Target: DUF1285 domain-containing protein from Gammaproteobacteria

Target sequence: MSLSILQQLASRIEQNPGEKGLPPIHAWHPERVLDIGLGIDAQGRWFHQGDPFERTALVRLFSTLLRRDADDEYYLVTPVEKVRVAVAEVPFLIVTADLQQTANTPQISLTSNVSDTFLLDADHPLRVVTDEAGQPRPYVRVRDRLEARILPQVFYQLVDAAQMVSIKGRNCLQLNSCGCAFVLGELDS

Starting binder sequence: MKKLELEVTGPVDKVEGLFFALFFEFDEELDEDDEDDEDVEEILEQLLEQALEFHEWLRERAKKGKGAKKVTFRFRFPYKPDDDDE

Predicted starting complex, target first:
């Protein structure tokens, strides 16, 4: 997606250039807020008024306009309006991982269901919570306040690449990527 | 070359959701067999540019008290025609 027209619009409002490769949505604070029936379910599917839409280019465009504001709600944001998006859990899923195991410094690349690819690093940290069934639910920050849930088969791939280490006397599974360490879970000693 | 028409009826100074409505109209008009990701992305970029210009035009007219009851806007974008688009 080209950023030129969106960057020009941002300059009218805030005189702030956008980040490389993304619309400058952080510069936009429209007062007009709408609800047109947009939603993202727990499987990362997009809906308009209850009807799914799957066209990859449209979903990717909308995903670049997505923002979680201070009210903890999700919006698609333009210079002139923002529309609410009902997000069931998190807006994105991590569907693949590419592990570079031959490098002197491990690098893990993650790809989302909207075809965004990024490194597992300090800018995109991983966290794991335990659900009520005792199962791990891993998340990764994609950008800003937007997260992705890591699908189970991808998470198991990451666990296979992790090392058991002792952290403050606890046995933990630790994954290393881009000079950062991420705890995937704790194990009994 | 394909054209997508959007007709706005009512007080144009209160048109809401127009920006996103254009993308859903485009999605309905696009032939499933003509979906090339690079071509669709270029078309969406051009549609985005035209939609923002149109919305800006409406906003400026509303600010001057010159809102119209009905406006027709034609969005034009490059589109790879099949043999029957003459």
């Amino acid at each position: 997606m080209s950023l030129s027209i969106l960057q020009q619009l941002a300059s009218r409002i805030e005189q702030n250039p956008g980040e490389k490769g993304l619309p400058p949505i952080h510069a936009w604070h429209p007062e007009r807020v709408l609800d047109i029936g947009l939603g993202i379910d727990a499987q990362g599917r997009w809906f308009h008024q209850g009807d799914p839409f799957e066209r990859t280019a449209l979903v990717r465009l909308f995903s670049t306009l997505l923002r979680r504001d201070a009210d903890d709600e999700y919006y698609l944001v333009t210079p002139v309006e923002k529309v609410r998006v009902a997000v069931a859990e998190v807006p994105f899923l991590i569907v693949t991982a590419d592990l570079q195991q031959t490098a002197n410094t491990p690098q893990i690349s993650l790809t989302s269901n909207v075809s965004d690819t990024f490194l597992l690093d300090a800018d995109h940290p991983l966290r794991v919570v335990t659900d009520e069934a005792g199962q791990p639910r891993p998340y990764v920050r994609v950008r800003d306040r937007l997260e992705a849930r890591i699908l189970p088969q991808v998470f198991y791939q990451l666990v296979d690449a992790a090392q058991m280490v002792s952290i403050k006397g606890r046995n933990c599974l630790q994954l290393n990527s881009c000079g950062c360490a991420f705890v995937l879970g704790e194990l009994d000693s | 070359m394909k054209k997508l028409e959007l007709e706005v009826t009512g007080p144009v100074d209160k048109v809401e959701g127009l920006f996103f409505a254009l993308f859903f109209e485009f999605d309905e008009e696009l032939d499933e067999d003509d979906e090339d990701d690079e071509d669709v992305e270029e078309i969406l970029e051009q549609l985005l540019e035209q939609a923002l210009e149109f919305h800006e035009w409406l906003r400026e007219r509303a600010k001057k008290g010159k809102g119209a009851k009905k406006v027709t806007f034609r969005f034009r974008f490059p589109y790879k025609p099949d043999d029957d688009d003459e």

All structures and binding outcomes here are computed predictions, not experimental measurements.

## Variant 1

Problem: What would you expect Glu45Gln, in the binder's second helix, to do to binding?

Solution: It is predicted to strengthen it, so this variant becomes the parent. Glu45 has no steady target contact, and Gln45 only grazes target Leu61. Removing a charge beside that hydrophobic residue may help, as may new contacts by binder Glu41, Leu52 and Arg59.

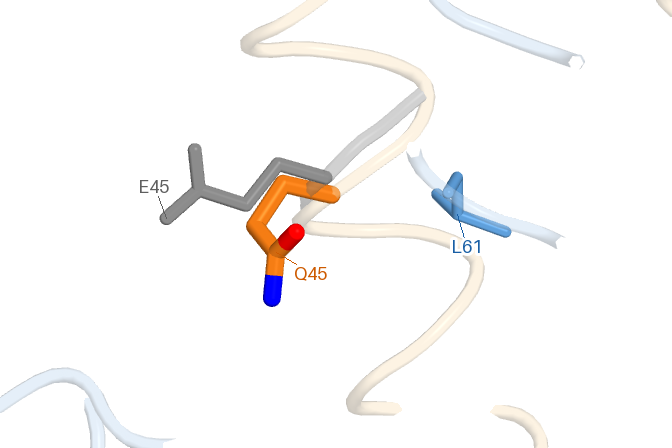
Glu45Gln beside target Leu61, with the old side chain gray, the new one orange and target residues blue. In every panel, a dashed line is a polar contact in that particular model; the text counts only contacts that most of the models share.

## Variant 2

Problem: Is Leu52Arg+Arg59Lys+Phe73Tyr predicted to bind less well than the parent?

Solution: Yes, far weaker binding is predicted, with no reliable binding arrangement. In the parent, Leu52 rests against target Pro23, Trp28, Leu65 and Thr78, Arg59 against target Pro79, and Phe73 against target Leu6. A charge in Leu52's largely nonpolar surroundings is a plausible culprit, but no mutation is tested alone.

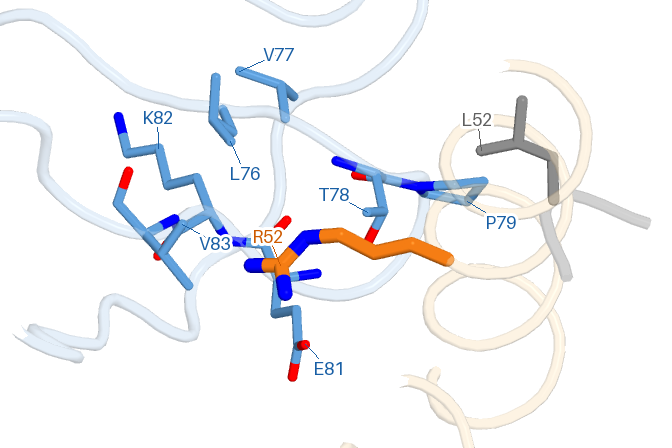
Leu52Arg with target residues including Thr78, Pro79 and Glu81.

## Variant 3

Problem: Does Arg59Glu strengthen or weaken the predicted complex?

Solution: Neither, and the parent stays. Position 59, in the second helix, trades contact with target Pro79 for contact with target Val80 and a salt bridge to target Arg32. Binder His55 meanwhile loses its hydrogen bond to target Thr78, so gains and losses may cancel.

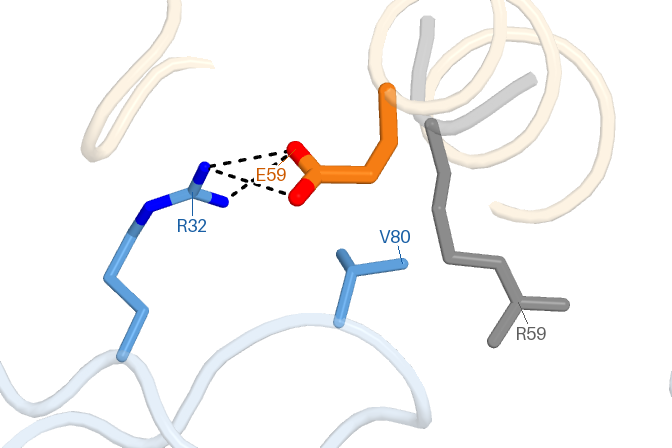
Arg59Glu with target Arg32 and Val80.

## Variant 4

Problem: Briefly, Phe24Tyr and binding?

Solution: It is predicted to impair binding severely, and the variant is dropped. Phe24, in the first helix, nestles among target Leu38, His48, Phe53, Leu58 and Phe62, while the tyrosine version cannot be placed confidently. This mostly hydrophobic pocket probably lacks room or a hydrogen-bond partner for the hydroxyl.

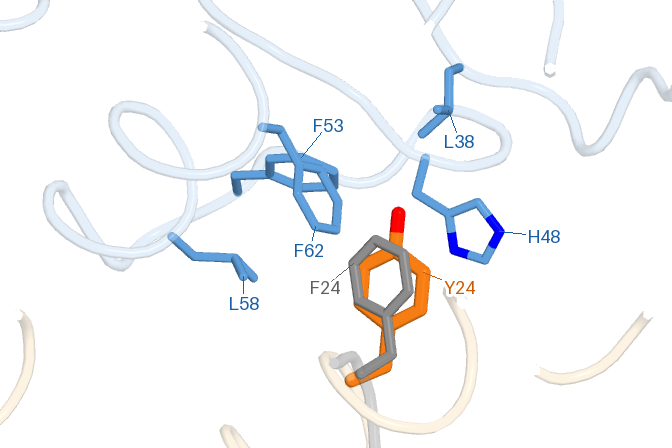
Phe24Tyr among target Leu38, His48, Phe53, Leu58 and Phe62.

## Variant 5

Problem: Is Gln45Asn+Leu48Ile+Glu56Phe expected to make the binder stickier?

Solution: No, it is predicted to be much less sticky, with no dependable docking. In the parent's second helix, Leu48 lies against target Leu61 and Leu65, Gln45 brushes target Leu61, and Glu56 brushes target Trp28 and Pro79. Asparagine and isoleucine suit helices less well than the residues they replace, though the blame cannot be apportioned.

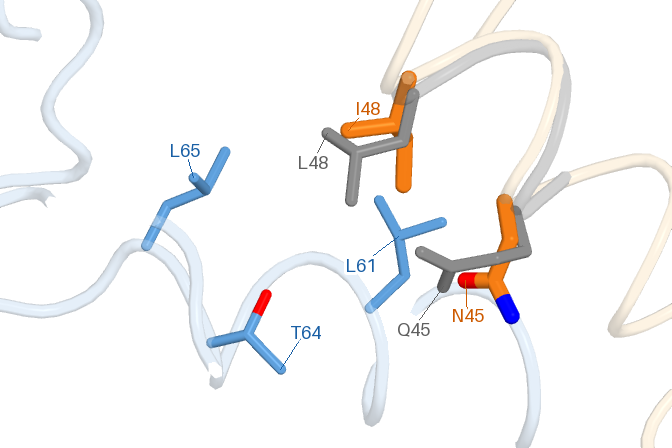
Gln45Asn+Leu48Ile near target Leu61, Thr64 and Leu65.

## Variant 6

Problem: What would you expect from Phe20Ala+Arg59Leu+Phe73Gln?

Solution: Far weaker binding is predicted, so the parent is kept. No credible complex emerges. Phe20, in the first helix, fills a hollow lined by target Ile36, Phe62, Leu65, Leu76, Thr78 and Val83, which alanine would leave mostly empty. That is the likeliest cause, although the residues touching target Pro79 and Leu6 change too.

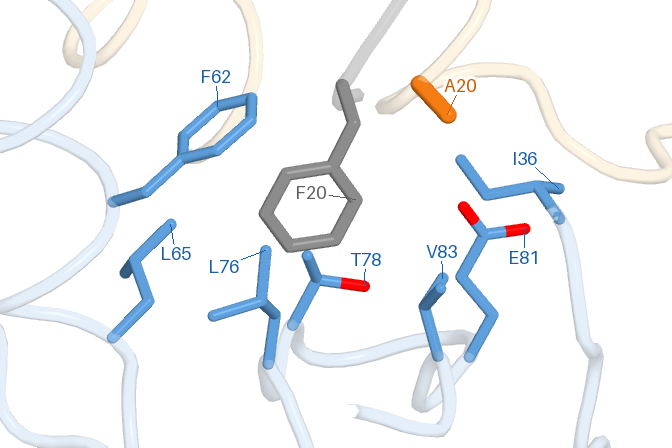
Phe20Ala with target residues including Ile36, Phe62, Leu65 and Leu76.

## Variant 7

Problem: Is Leu44Phe expected to bind less well than the parent?

Solution: No, better binding is expected, and this becomes the parent. Leu44, in the second helix, touches target Ala57 and Leu58, and the broader ring also reaches target Arg55. The binder shifts, its Glu35 forming a salt bridge to that arginine and its Glu53 leaving target Leu9. An aromatic face may suit the arginine's long, flat-tipped side chain.

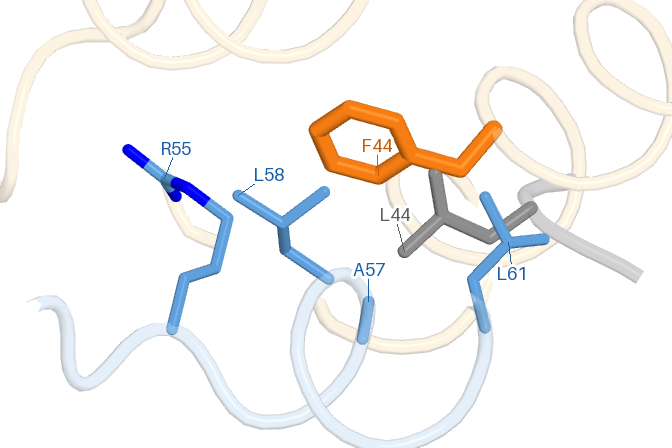
Leu44Phe with target Arg55, Ala57, Leu58 and Leu61.

## Variant 8

Problem: Does Phe23Trp+Phe24Leu+His55Met strengthen or weaken the modelled complex?

Solution: It is predicted to weaken it greatly, and the parent stands. The binder shifts, with position 23 losing target Leu61 and Phe62, and position 24 losing target Leu38 and Leu58. Met55 finds target Trp28 and Leu65 but gives up the histidine's hydrogen bond to target Thr78. Poorer hydrophobic fit and the lost bond could both contribute.

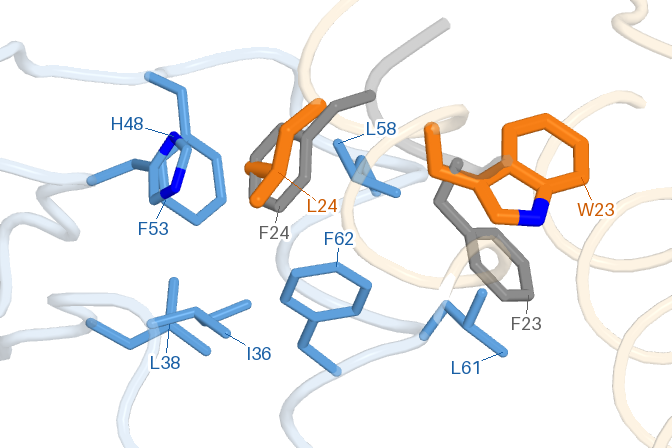
Phe23Trp+Phe24Leu with target residues including Leu38, Phe53, Leu58 and Phe62.

## Variant 9

Problem: In short, Glu16Asp and binding?

Solution: A large loss is predicted, so the mutation is discarded. Glu16, in the first helix, forms a salt bridge with target Arg32 and touches target Val80, while the variant has no trustworthy placement. Aspartate holds its charge closer to the backbone and favors helices less, either of which might matter.

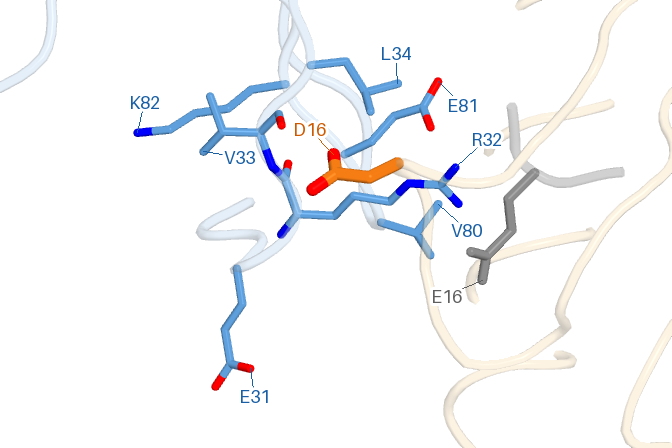
Glu16Asp near target Arg32, Val80 and Glu81.

## Variant 10

Problem: Is Phe44Ile predicted to make the binder stickier?

Solution: No, it is expected to be far less sticky, and Phe44 stays. The ring covers target Arg55, Ala57 and Leu58, but with isoleucine no convincing complex forms. Since the equally sized leucine docked earlier, branching next to the helix backbone may be the trouble.

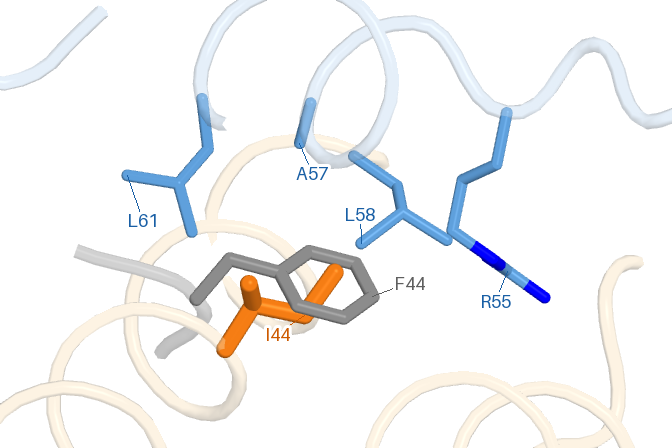
Phe44Ile with target Arg55, Ala57, Leu58 and Leu61.

## Variant 11

Problem: What would you expect Glu16Ala+Asp37Glu+Leu48Phe to do to binding?

Solution: It is predicted to strengthen it, and all three mutations carry forward. Phe48 adds target Pro23 to the leucine's contacts with target Leu61 and Leu65. Glu37 forms a salt bridge to target Arg55, where Asp37 had no steady contact. As the binder shifts, its Asp31 also pairs with that arginine and its Glu35 lets go.

No single mutation can take the credit. Ala16 gives up the salt bridge to target Arg32, however, so losing that bridge is unlikely to explain Glu16Asp by itself.

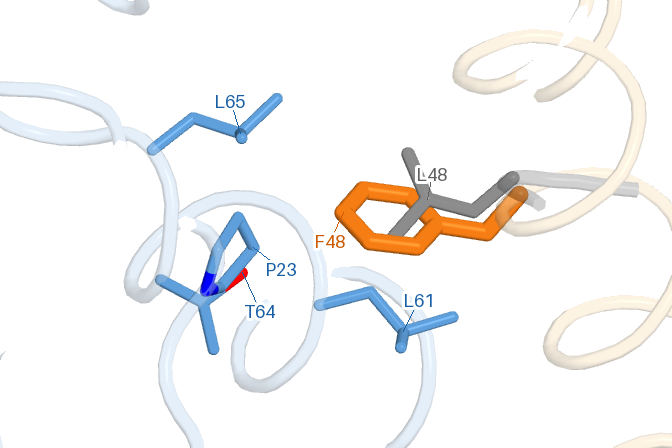
Leu48Phe with target Pro23, Leu61, Thr64 and Leu65.

## Variant 12

Problem: Is Phe48Tyr predicted to bind less well than the parent?

Solution: Yes, much weaker binding is predicted, and Phe48 is retained. Tyrosine keeps target Leu61 and Leu65 but loses target Pro23, while binder Asp31 and Glu37 lose their salt bridges to target Arg55. The hydroxyl may fit this nonpolar patch poorly and unsettle distant contacts.

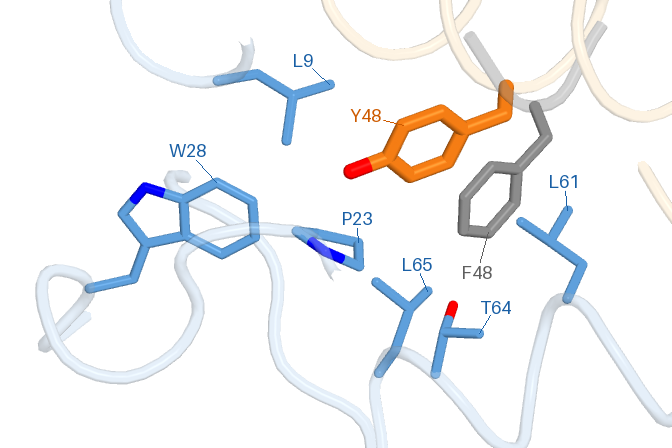
Phe48Tyr with target residues including Pro23, Trp28, Leu61 and Leu65.

## Variant 13

Problem: Does Phe77Tyr strengthen or weaken the predicted complex?

Solution: It strengthens the modelled complex, giving a new parent. Neither residue at this position in the binder's second strand touches the target steadily, so direct contacts do not explain the gain. Elsewhere, binder Glu41 pairs with target Arg60 and binder Tyr79 meets target Leu6, while binder Phe44 and Leu52 lose some packing.

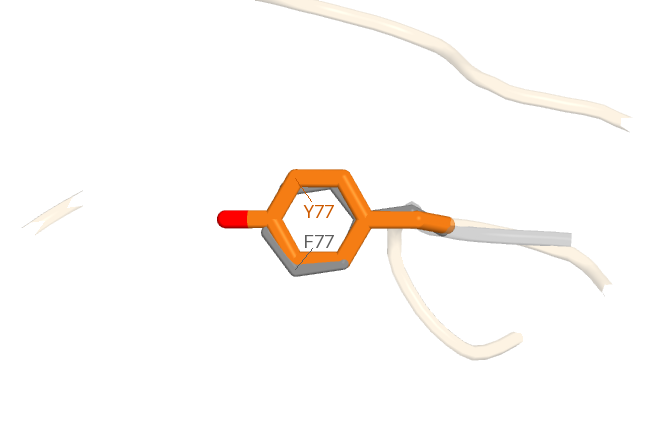
Phe77Tyr, with no target residue near enough to draw.

## Variant 14

Problem: Briefly, Val40Gln and binding?

Solution: Essentially no effect is predicted, so Val40 remains. In the second helix, valine leans on target Arg55, whereas glutamine hydrogen-bonds to it. Binder Glu37 loses its salt bridge to the same arginine, so one polar contact may simply replace another.

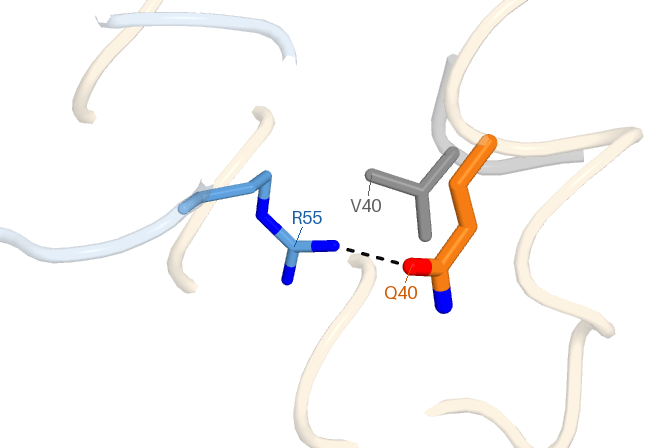
Val40Gln beside target Arg55.

## Variant 15

Problem: Is Phe48Arg+Glu56Asp+Leu58Gln expected to make the binder stickier?

Solution: No, it is predicted to be far less sticky, with no reliable docking, and the parent is kept. Arg48 would bring a charge to target Pro23, Leu61 and Leu65, a likely mismatch. Shortening Glu56 could also break its salt bridge to target Arg12, while binder Leu58 only skims target Val80. These effects are not separated.

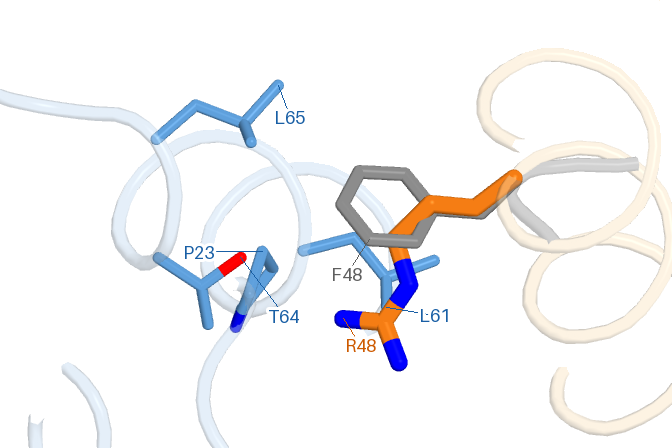
Phe48Arg with target Pro23, Leu61, Thr64 and Leu65.

## What the target wants

The best design is variant 13, carrying Glu16Ala+Asp37Glu+Leu44Phe+Glu45Gln+Leu48Phe+Phe77Tyr. It is predicted to bind far better than the start, with a confidently modelled interface.

Final binder sequence: MKKLELEVTGPVDKVAGLFFALFFEFDEELDEDDEDEEDVEEIFQQLFEQALEFHEWLRERAKKGKGAKKVTFRFRYPYKPDDDDE

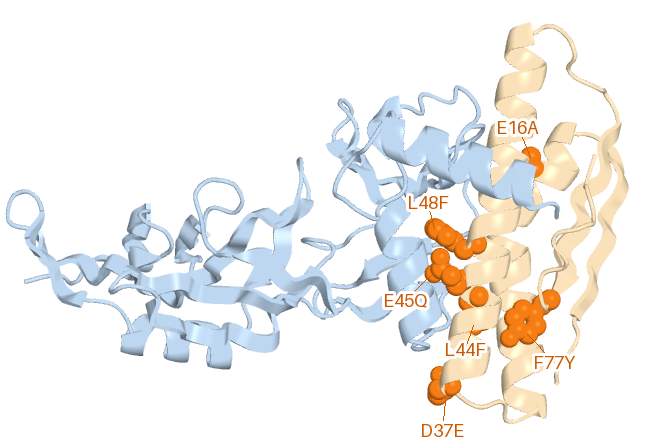
The final complex, with the target pale blue, the binder pale orange and side chains that differ from the start as orange spheres.

The predictions favor two helices presenting a hydrophobic core. Binder Phe20 and Phe24 fill pockets around target Phe62, flanked by binder Phe19 and Phe23. Binder Phe48 and Leu52 cover target Pro23 and Leu65, and phenylalanine is preferred at binder position 44, against target Arg55.

Around this core, the favored design sets acidic residues against target arginines: Asp13 with Arg32, Asp27, Asp31 and Glu37 with Arg55, Glu41 with Arg60, and Glu56 with Arg12. Binder His55 hydrogen-bonds to target Thr78. Neutral glutamine is preferred to glutamate at binder position 45, while positions 40 and 59 tolerate some change.

The predictions argue against tyrosine at binder positions 24 and 48, isoleucine at 44 and aspartate at 16. Less certainly, since those mutations came in groups, they also discourage shrinking the core phenylalanines or placing a charge at 48 or 52.